The starting design is a nanobody modelled against an ASCH domain-containing protein from a Candidatus Bathyarchaeota archaeon.

Target sequence: MKTLVFSKEYKNKILSGKKTSTLRLKTLLKKGDLVNIIVGGEKIGVAKIIQVKKVTLKELSTSEVIKDGFKSKKQLLKALRKHYPSANLTEQTTLYLITFLLQ

Starting nanobody: QVQLVESGGGLVQPRGSLRLSCAASGFTSKIFSMSWYRQAPGKEREMVSTIFFANGLINYSDSVKGRFTISRDNAKNTVYLHMNSLKPEDTAVYYCNARTSSSRPWGQGTQVTVSS

Co-folded model of the target and the binder:
Amino acid sequence: MKTLVFSKEYKNKILSGKKTSTLRLKTLLKKGDLVNIIVGGEKIGVAKIIQVKKVTLKELSTSEVIKDGFKSKKQLLKALRKHYPSANLTEQTTLYLITFLLQ
Amino acid sequence: QVQLVESGGGLVQPRGSLRLSCAASGFTSKIFSMSWYRQAPGKEREMVSTIFFANGLINYSDSVKGRFTISRDNAKNTVYLHMNSLKPEDTAVYYCNARTSSSRPWGQGTQVTVSS
């Protein structure tokens, strides 16, 4: 079974439904895939992938930012830069917005 | 320990309605969400609906969307599944499940039978 891995700080946001998506630079995931959700090295459950959307950081809506677990695009960008310190992230950077439904 | 007790199952005619209840009791860990699952004979258990406690987010499987409604009574730690426009393919044992800070308890299940 495929896996989505998260930093430990996202555990409560994922379990509580405050985070229902993730942004990744690349992915092999597709709608309908079942994935193990691993947070801080711990499996917290299985999720179904319900959407994989190719987006730029400029295109992200307020609704998409909130569903990703952030209060603002500025906060989201800060988290992305922390998780991808070697990437040269710009407004035109293409990412995959992966929406998952915890089972 | 969170304990879950389902009720409200029974025999119903097609296009009929039922309301299932799931009562959470015991000294509880933090509950993040509660869900309804169902298992028909010879099939795998499937998610029907989930309600998240922190923000009220609700999810439905495609097979029940528009016919079933999940709701929560915060004062009673009770979650309901309102089932409308029932079909024979809705026949299953319905299980309540909670995601808590420490465990994922399941109820015993309640049988729903939609007869022709």
């Amino acid at each position: 079974m495929k896996t989505l891995v998260f930093s430990k700080e996202y555990k409560n946001k994922i379990l509580s439904g405050k985070k229902t998506s993730t942004l990744r630079l690349k992915t092999l995931l597709k709608k309908g895939d079942l994935v193990n959700i691993i947070v801080g090295g711990e499996k917290i459950g299985v999720a179904k992938i319900i959407q994989v959307k190719k987006v730029t950081l400029k295109e992200l809506s307020t609704s998409e930012v909130i569903k990703d677990g952030f209060k603002s695009k500025k906060q989201l960008l800060k988290a992305l830069r922390k998780h991808y310190p070697s990437a040269n992230l710009t407004e035109q950077t293409t990412l995959y917005l992966i929406t998952f439904l915890l089972q | 320990q969170v304990q879950l007790v389902e009720s409200g199952g029974g025999l119903v005619q097609p296009r009929g309605s039922l309301r299932l209840s799931c009562a959470a009791s015991g000294f509880t860990s933090k509950i993040f969400s509660m869900s309804w699952y169902r298992q028909a004979p010879g099939k795998e258990r499937e998610m029907v609906s989930t309600i998240f406690f922190a923000n009220g987010l609700i999810n439905y499987s495609d097979s029940v969307k528009g016919r079933f409604t999940i709701s929560r009574d915060n004062a009673k730690n009770t979650v309901y599944l309102h089932m409308n426009s029932l079909k024979p393919e809705d026949t299953a044992v319905y299980y309540c499940n909670a995601r808590t800070s420490s465990s994922r308890p399941w109820g015993q299940g309640t049988q729903v039978t939609v007869s022709s």

Residues are numbered sequentially along each chain, not by an antibody scheme. All structures and effects described here come from computation, not from experiment.

The nanobody's CDR1 and CDR2 meet the target's helical L15 and S16 and the loop residue G17. Its CDR3 reaches the strand residues I44 and L102 and the chain's last residue, Q103. Nanobody M47 and N59 rest against target L101, and framework Y37 hydrogen-bonds to the Q103 backbone. Each mutant is built from and compared with the reference, the best design so far.

The first mutant carries R99->M in CDR3, where the arginine hydrogen-bonds to the backbones of target I44 and Q103 and lies against L102. It is a far poorer predicted binder. No reliable placement on the target emerges. Methionine keeps a long, flexible chain but cannot donate side-chain hydrogen bonds, which suggests that nonpolar contact alone is insufficient here.

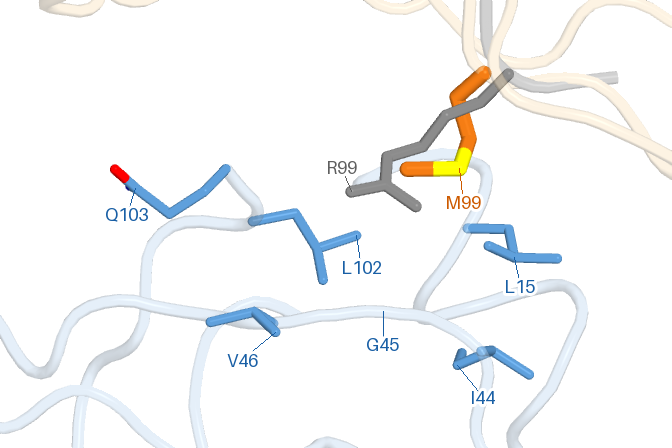
R99->M near target I44, L102 and Q103, with the old side chain gray, the new one orange and target residues blue. The close-ups each come from a single predicted structure, whose polar contacts are dashed; the text counts only contacts that most of the models share.

R104->N shortens another CDR3 arginine, also hydrogen-bonded to the backbone of target Q103. Predicted binding is much worse, and the complex cannot be modelled with confidence. Asparagine can donate hydrogen bonds, but probably lacks the reach. It also lacks the positive charge that would suit a carboxylate at the end of the target chain.

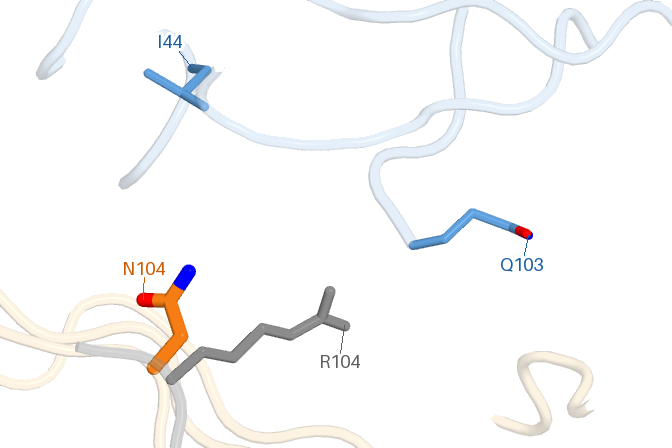
R104->N beside target I44 and Q103.

In CDR1, F32->W enlarges a ring that rests on target L15 and S16. This mutant is predicted to bind far worse, and its position on the target is uncertain. The double ring may be too bulky to fit against the helix.

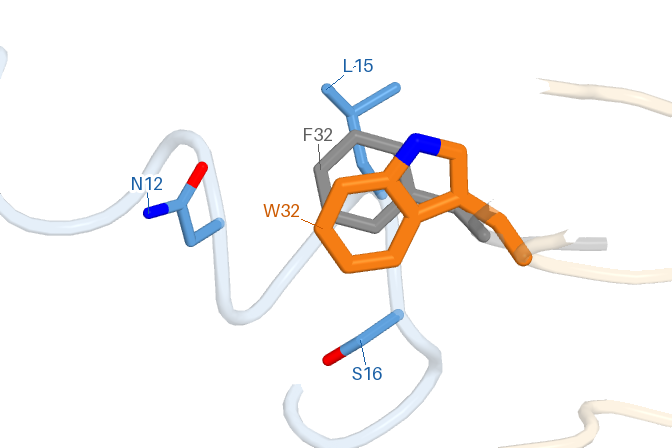
F32->W beside target N12, L15 and S16.

R99->W and R104->V together replace the arginines that bond to the target's Q103 backbone, with R99 also engaging I44 and L102. The result is a much poorer predicted binder with no dependable docking arrangement. Neither side chain reproduces arginine's charged, hydrogen-bonding tip, a plausible cause, although their separate effects are unknown.

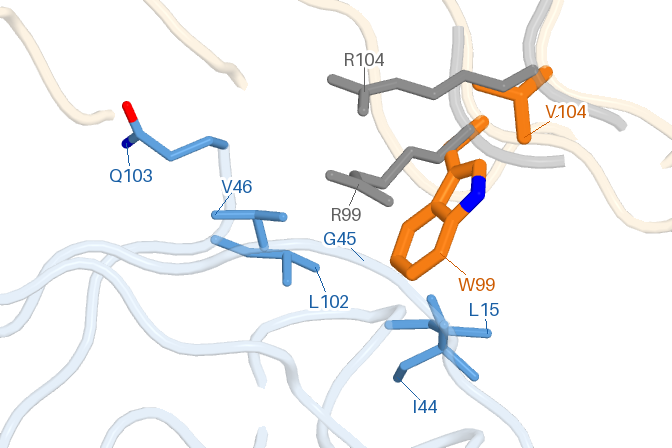
R99->W and R104->V laid onto the reference pose, near target I44, L102 and Q103.

F52->Y adds a hydroxyl to the CDR2 ring that covers target L15, S16 and G17. The mutant is predicted to bind better and becomes the reference. Tyrosine touches the same residues and forms no identified new hydrogen bond, so the contacts do not explain the gain. A ring with a polar edge may simply suit the exposed end of the helix.

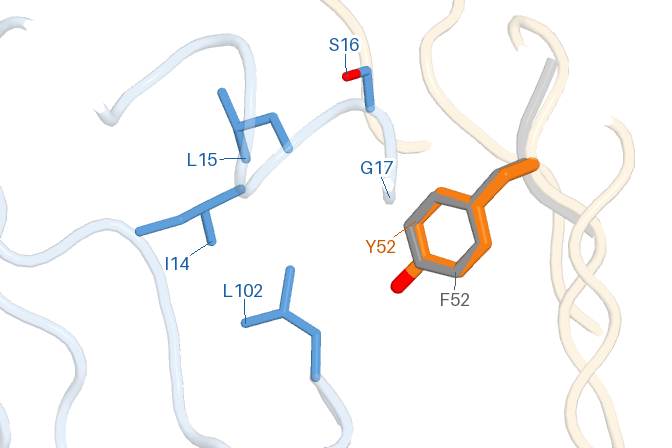
F52->Y beside target L15, S16 and G17.

The next mutant combines F32->Y, at the ring against target L15 and S16, with I58->K, at a CDR2 position without consistent target contact. It is a better predicted binder, and both replacements join Y52 in the reference. Y32 keeps the helix contacts, while K58 stays clear of the target. Elsewhere, nanobody M47 gains contact with target Q103, and Y37 loses its hydrogen bond there. The benefit could come from either replacement or both.

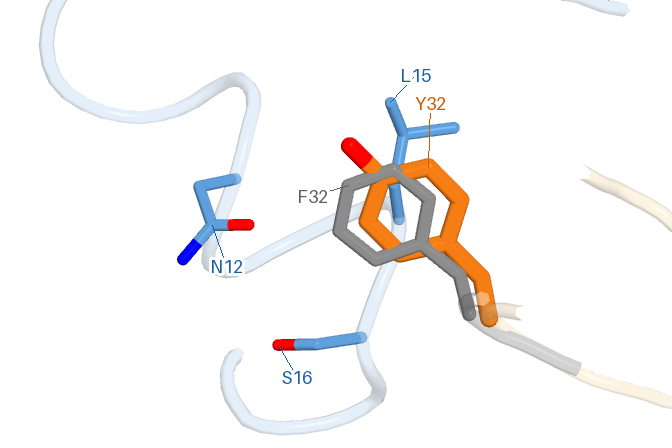
F32->Y beside target N12, L15 and S16.

R104->N is now tested in this background, again removing the arginine bonded to the target's Q103 backbone. The mutant is predicted to bind much worse. N104 makes no lasting target contact, and nanobody R99 loses its contact with target L102. Y37 touches Q103 and regains its backbone bond, but evidently cannot compensate. The long arginine seems to help seat the neighbouring interface as well as supplying its own bond.

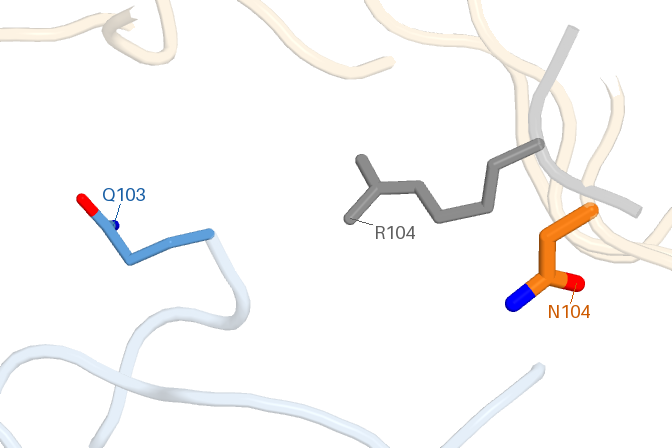
R104->N beside target Q103.

Y32->I and R104->A replace, respectively, the ring on target L15 and S16 and the arginine bonded to Q103. This pair gives a far poorer predicted binder, and the nanobody shifts. I32 touches only S16, and A104 has no steady partner. Nanobody M47 leaves target L101 and Q103, Y52 trades S16 for T20 and L101, and A54 settles against K18. Weakening both sides of the interface probably allows the slide, though neither replacement is tested alone.

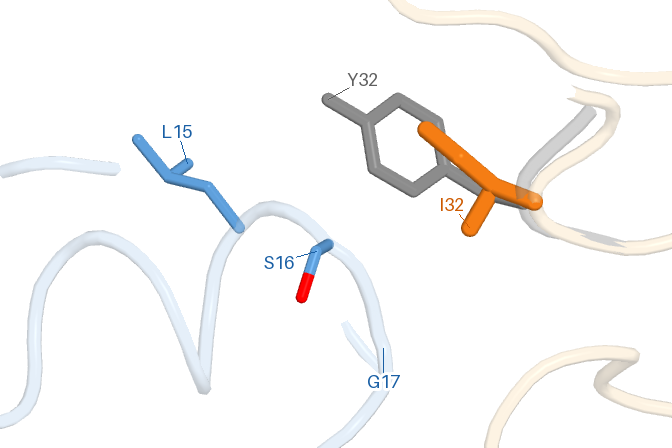
Y32->I near target L15, S16 and G17, with the old binder laid onto the new pose.

Within CDR2, Y52->L replaces the ring over target L15, S16 and G17, while N55->T replaces an amide hydrogen-bonded to the G17 backbone. Binding is predicted to be far worse, and the model finds no trustworthy placement. Leucine lacks the flat ring and threonine is shorter than asparagine, so either could loosen the hold around G17.

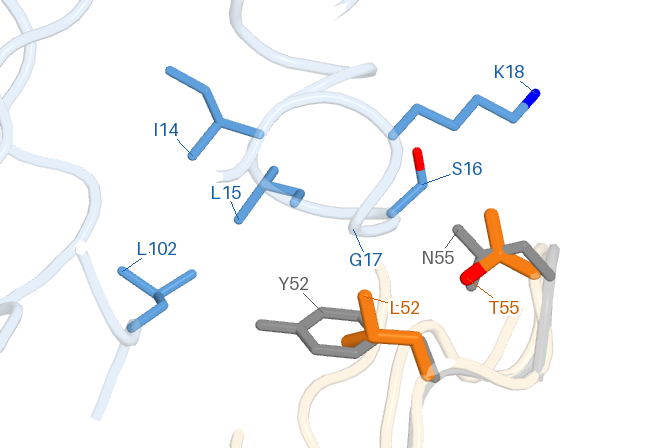
Y52->L and N55->T laid onto the reference pose, near target L15, S16, G17 and K18.

S102->G removes a CDR3 side chain that has no regular contact with the target. Predicted binding is essentially unchanged, and the reference keeps serine. Glycine makes no steady contact either, and the loop appears to tolerate its added flexibility.

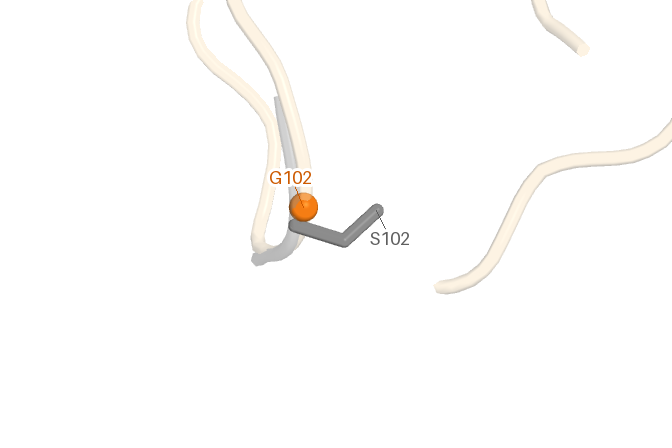
S102->G, with no target residue close enough to be drawn.

Y52->R is paired with R104->S, changing the ring over target L15, S16 and G17 and the arginine bonded to Q103. The mutant is a much poorer predicted binder, without a well-defined bound position. Serine is probably too short to reach Q103, and a positive charge at 52 may sit badly near target K18. The loss cannot be divided between them.

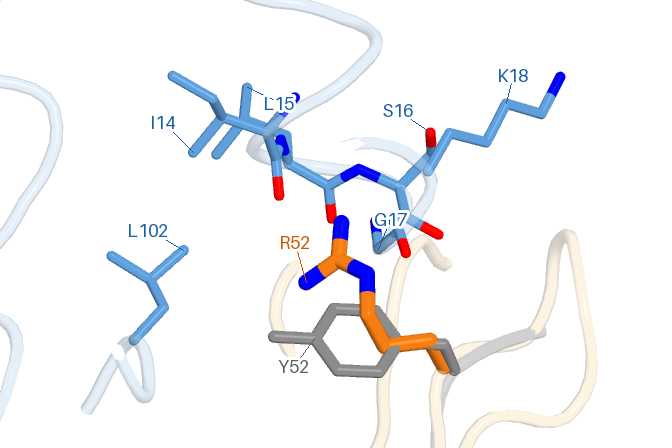
Y52->R laid onto the reference pose, near target L15, S16, G17 and K18.

F53->V and A54->V alter neighbours in CDR2, where F53 has no persistent target contact and A54 only grazes target S16 and K18. The mutant is predicted to bind about as well as the reference, and neither replacement is kept. V53 remains off the target and V54 just brushes K18, consistent with both lying at the margin of the interface.

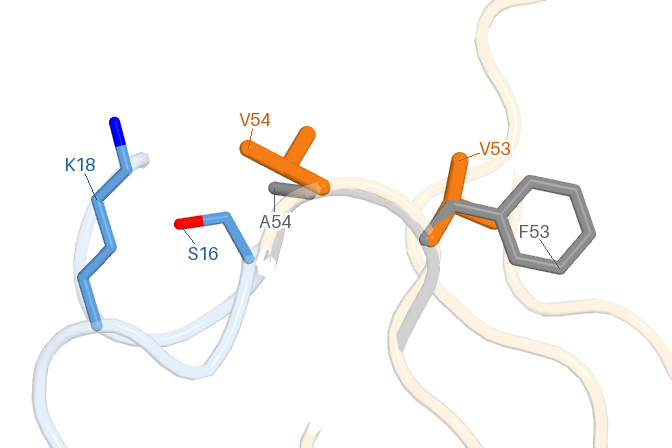
F53->V and A54->V near target S16 and K18.

Y52->L is next made alone, removing the ring from target L15, S16 and G17 while leaving N55 in place. It is predicted to bind far worse. The nanobody moves, bringing L52 and T50 against target L101, A54 against K18, and N55 into a hydrogen bond with T20. Meanwhile M47 loses L101 and Q103, and R99 loses its bond to I44. Since both phenylalanine and tyrosine hold the original arrangement, a flat ring seems to matter more than hydrophobicity alone.

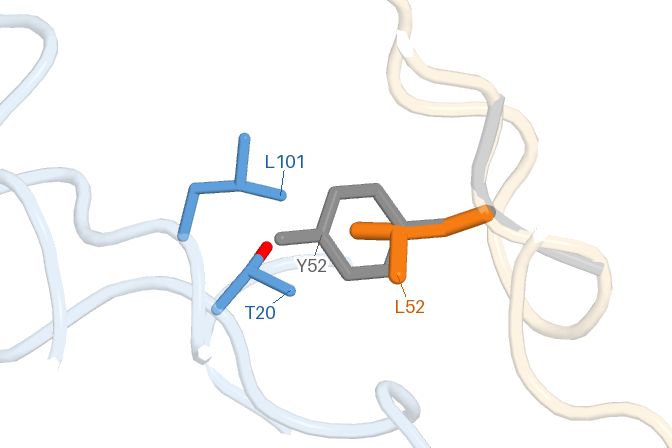
Y52->L near target T20 and L101, with the old binder laid onto the new pose.

Y32->E puts an acidic side chain in place of the ring against target L15 and S16. A far poorer predicted binder results, with no credible docked structure. Glutamate offers little surface to the leucine, and its charge is probably unwelcome near the C-terminal end of a helix, where backbone carbonyls are exposed.

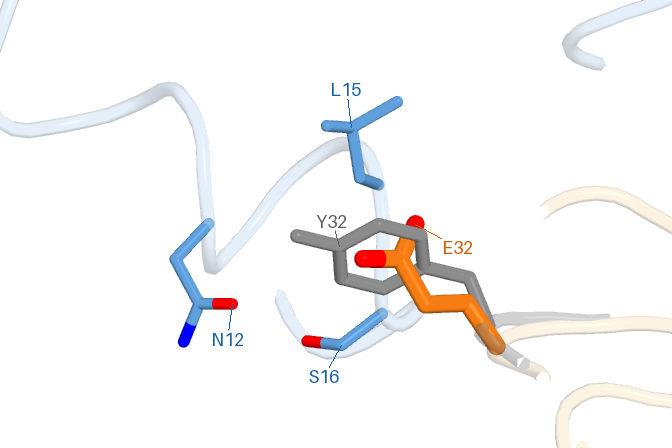
Y32->E laid onto the reference pose, near target N12, L15 and S16.

S29->G trims a CDR1 residue that makes no sustained contact with the target. The mutant is neither a better nor a poorer predicted binder to any clear degree, so serine stays. G29 is likewise out of contact, which probably explains the indifference.

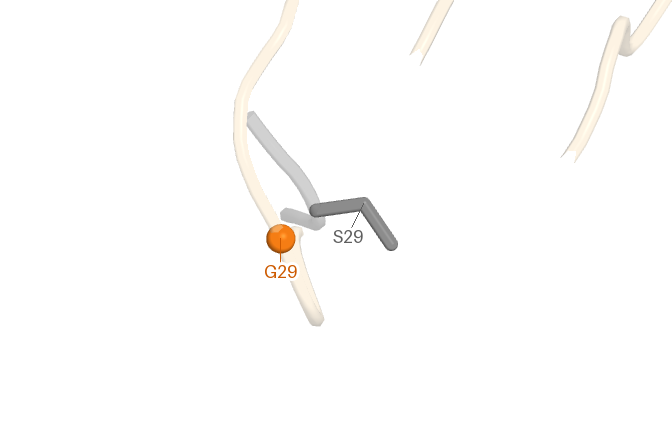
S29->G, with no target residue close enough to be drawn.

Y52->K and L57->I change the ring over target L15, S16 and G17 and a CDR2 leucine that lightly brushes G17 and T20. This mutant is predicted to bind much worse, and its placement is unresolved. Loss of the ring is the likelier cause, given the result for Y52->L, and lysine may also be repelled by target K18. A contribution from I57 cannot be excluded.

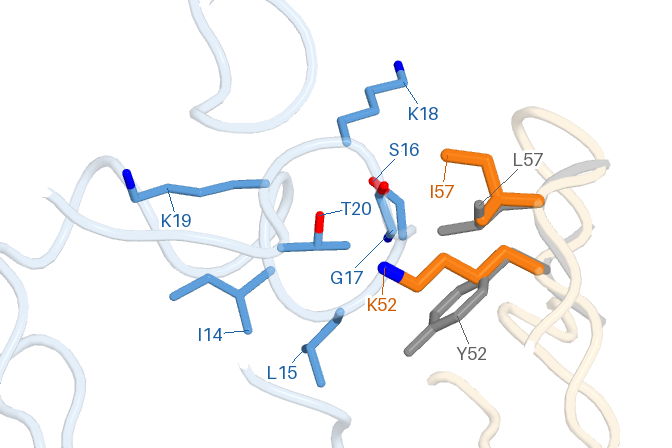
Y52->K and L57->I laid onto the reference pose, near target L15, S16, G17, K18 and T20.

The best design overall carries F32->Y, F52->Y and I58->K. It is a far better predicted binder than the starting nanobody, and its interface is modelled with confidence.

Final nanobody: QVQLVESGGGLVQPRGSLRLSCAASGFTSKIYSMSWYRQAPGKEREMVSTIYFANGLKNYSDSVKGRFTISRDNAKNTVYLHMNSLKPEDTAVYYCNARTSSSRPWGQGTQVTVSS

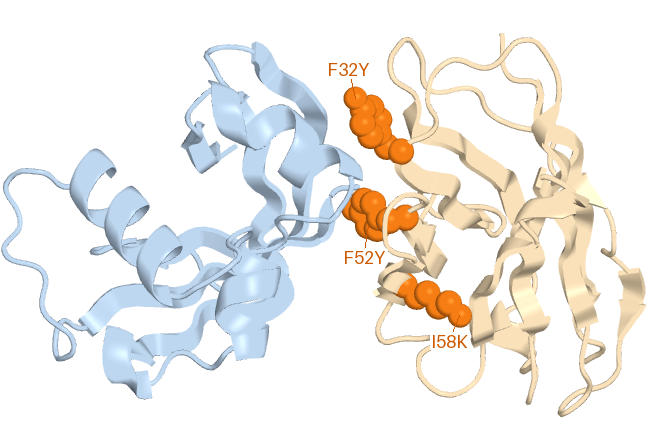
The final complex, with the target pale blue, the nanobody pale orange and the side chains that differ from the start as orange spheres.

The predictions favor a binder that holds the end of the target's helix and its C-terminus together. At target L15, S16 and G17, they favor single aromatic rings at nanobody positions 32 and 52. Tyrosine is preferred at 52 and suits 32, although its benefit there is not separated from that of K58. At the C-terminus, they favor arginines at 99 and 104, long and positively charged, which bond to the Q103 backbone, with R99 also reaching I44 and L102. Nanobody N55 at the G17 backbone, and M47 and N59 against L101, complete the modelled interface, though none is varied alone.

The changes to avoid, on these predictions, are shorter or uncharged substitutes for either arginine, tryptophan or glutamate at 32, and loss of the ring at 52. Nanobody positions 29, 53, 54 and 102 accept the replacements tested with no clear change in predicted binding.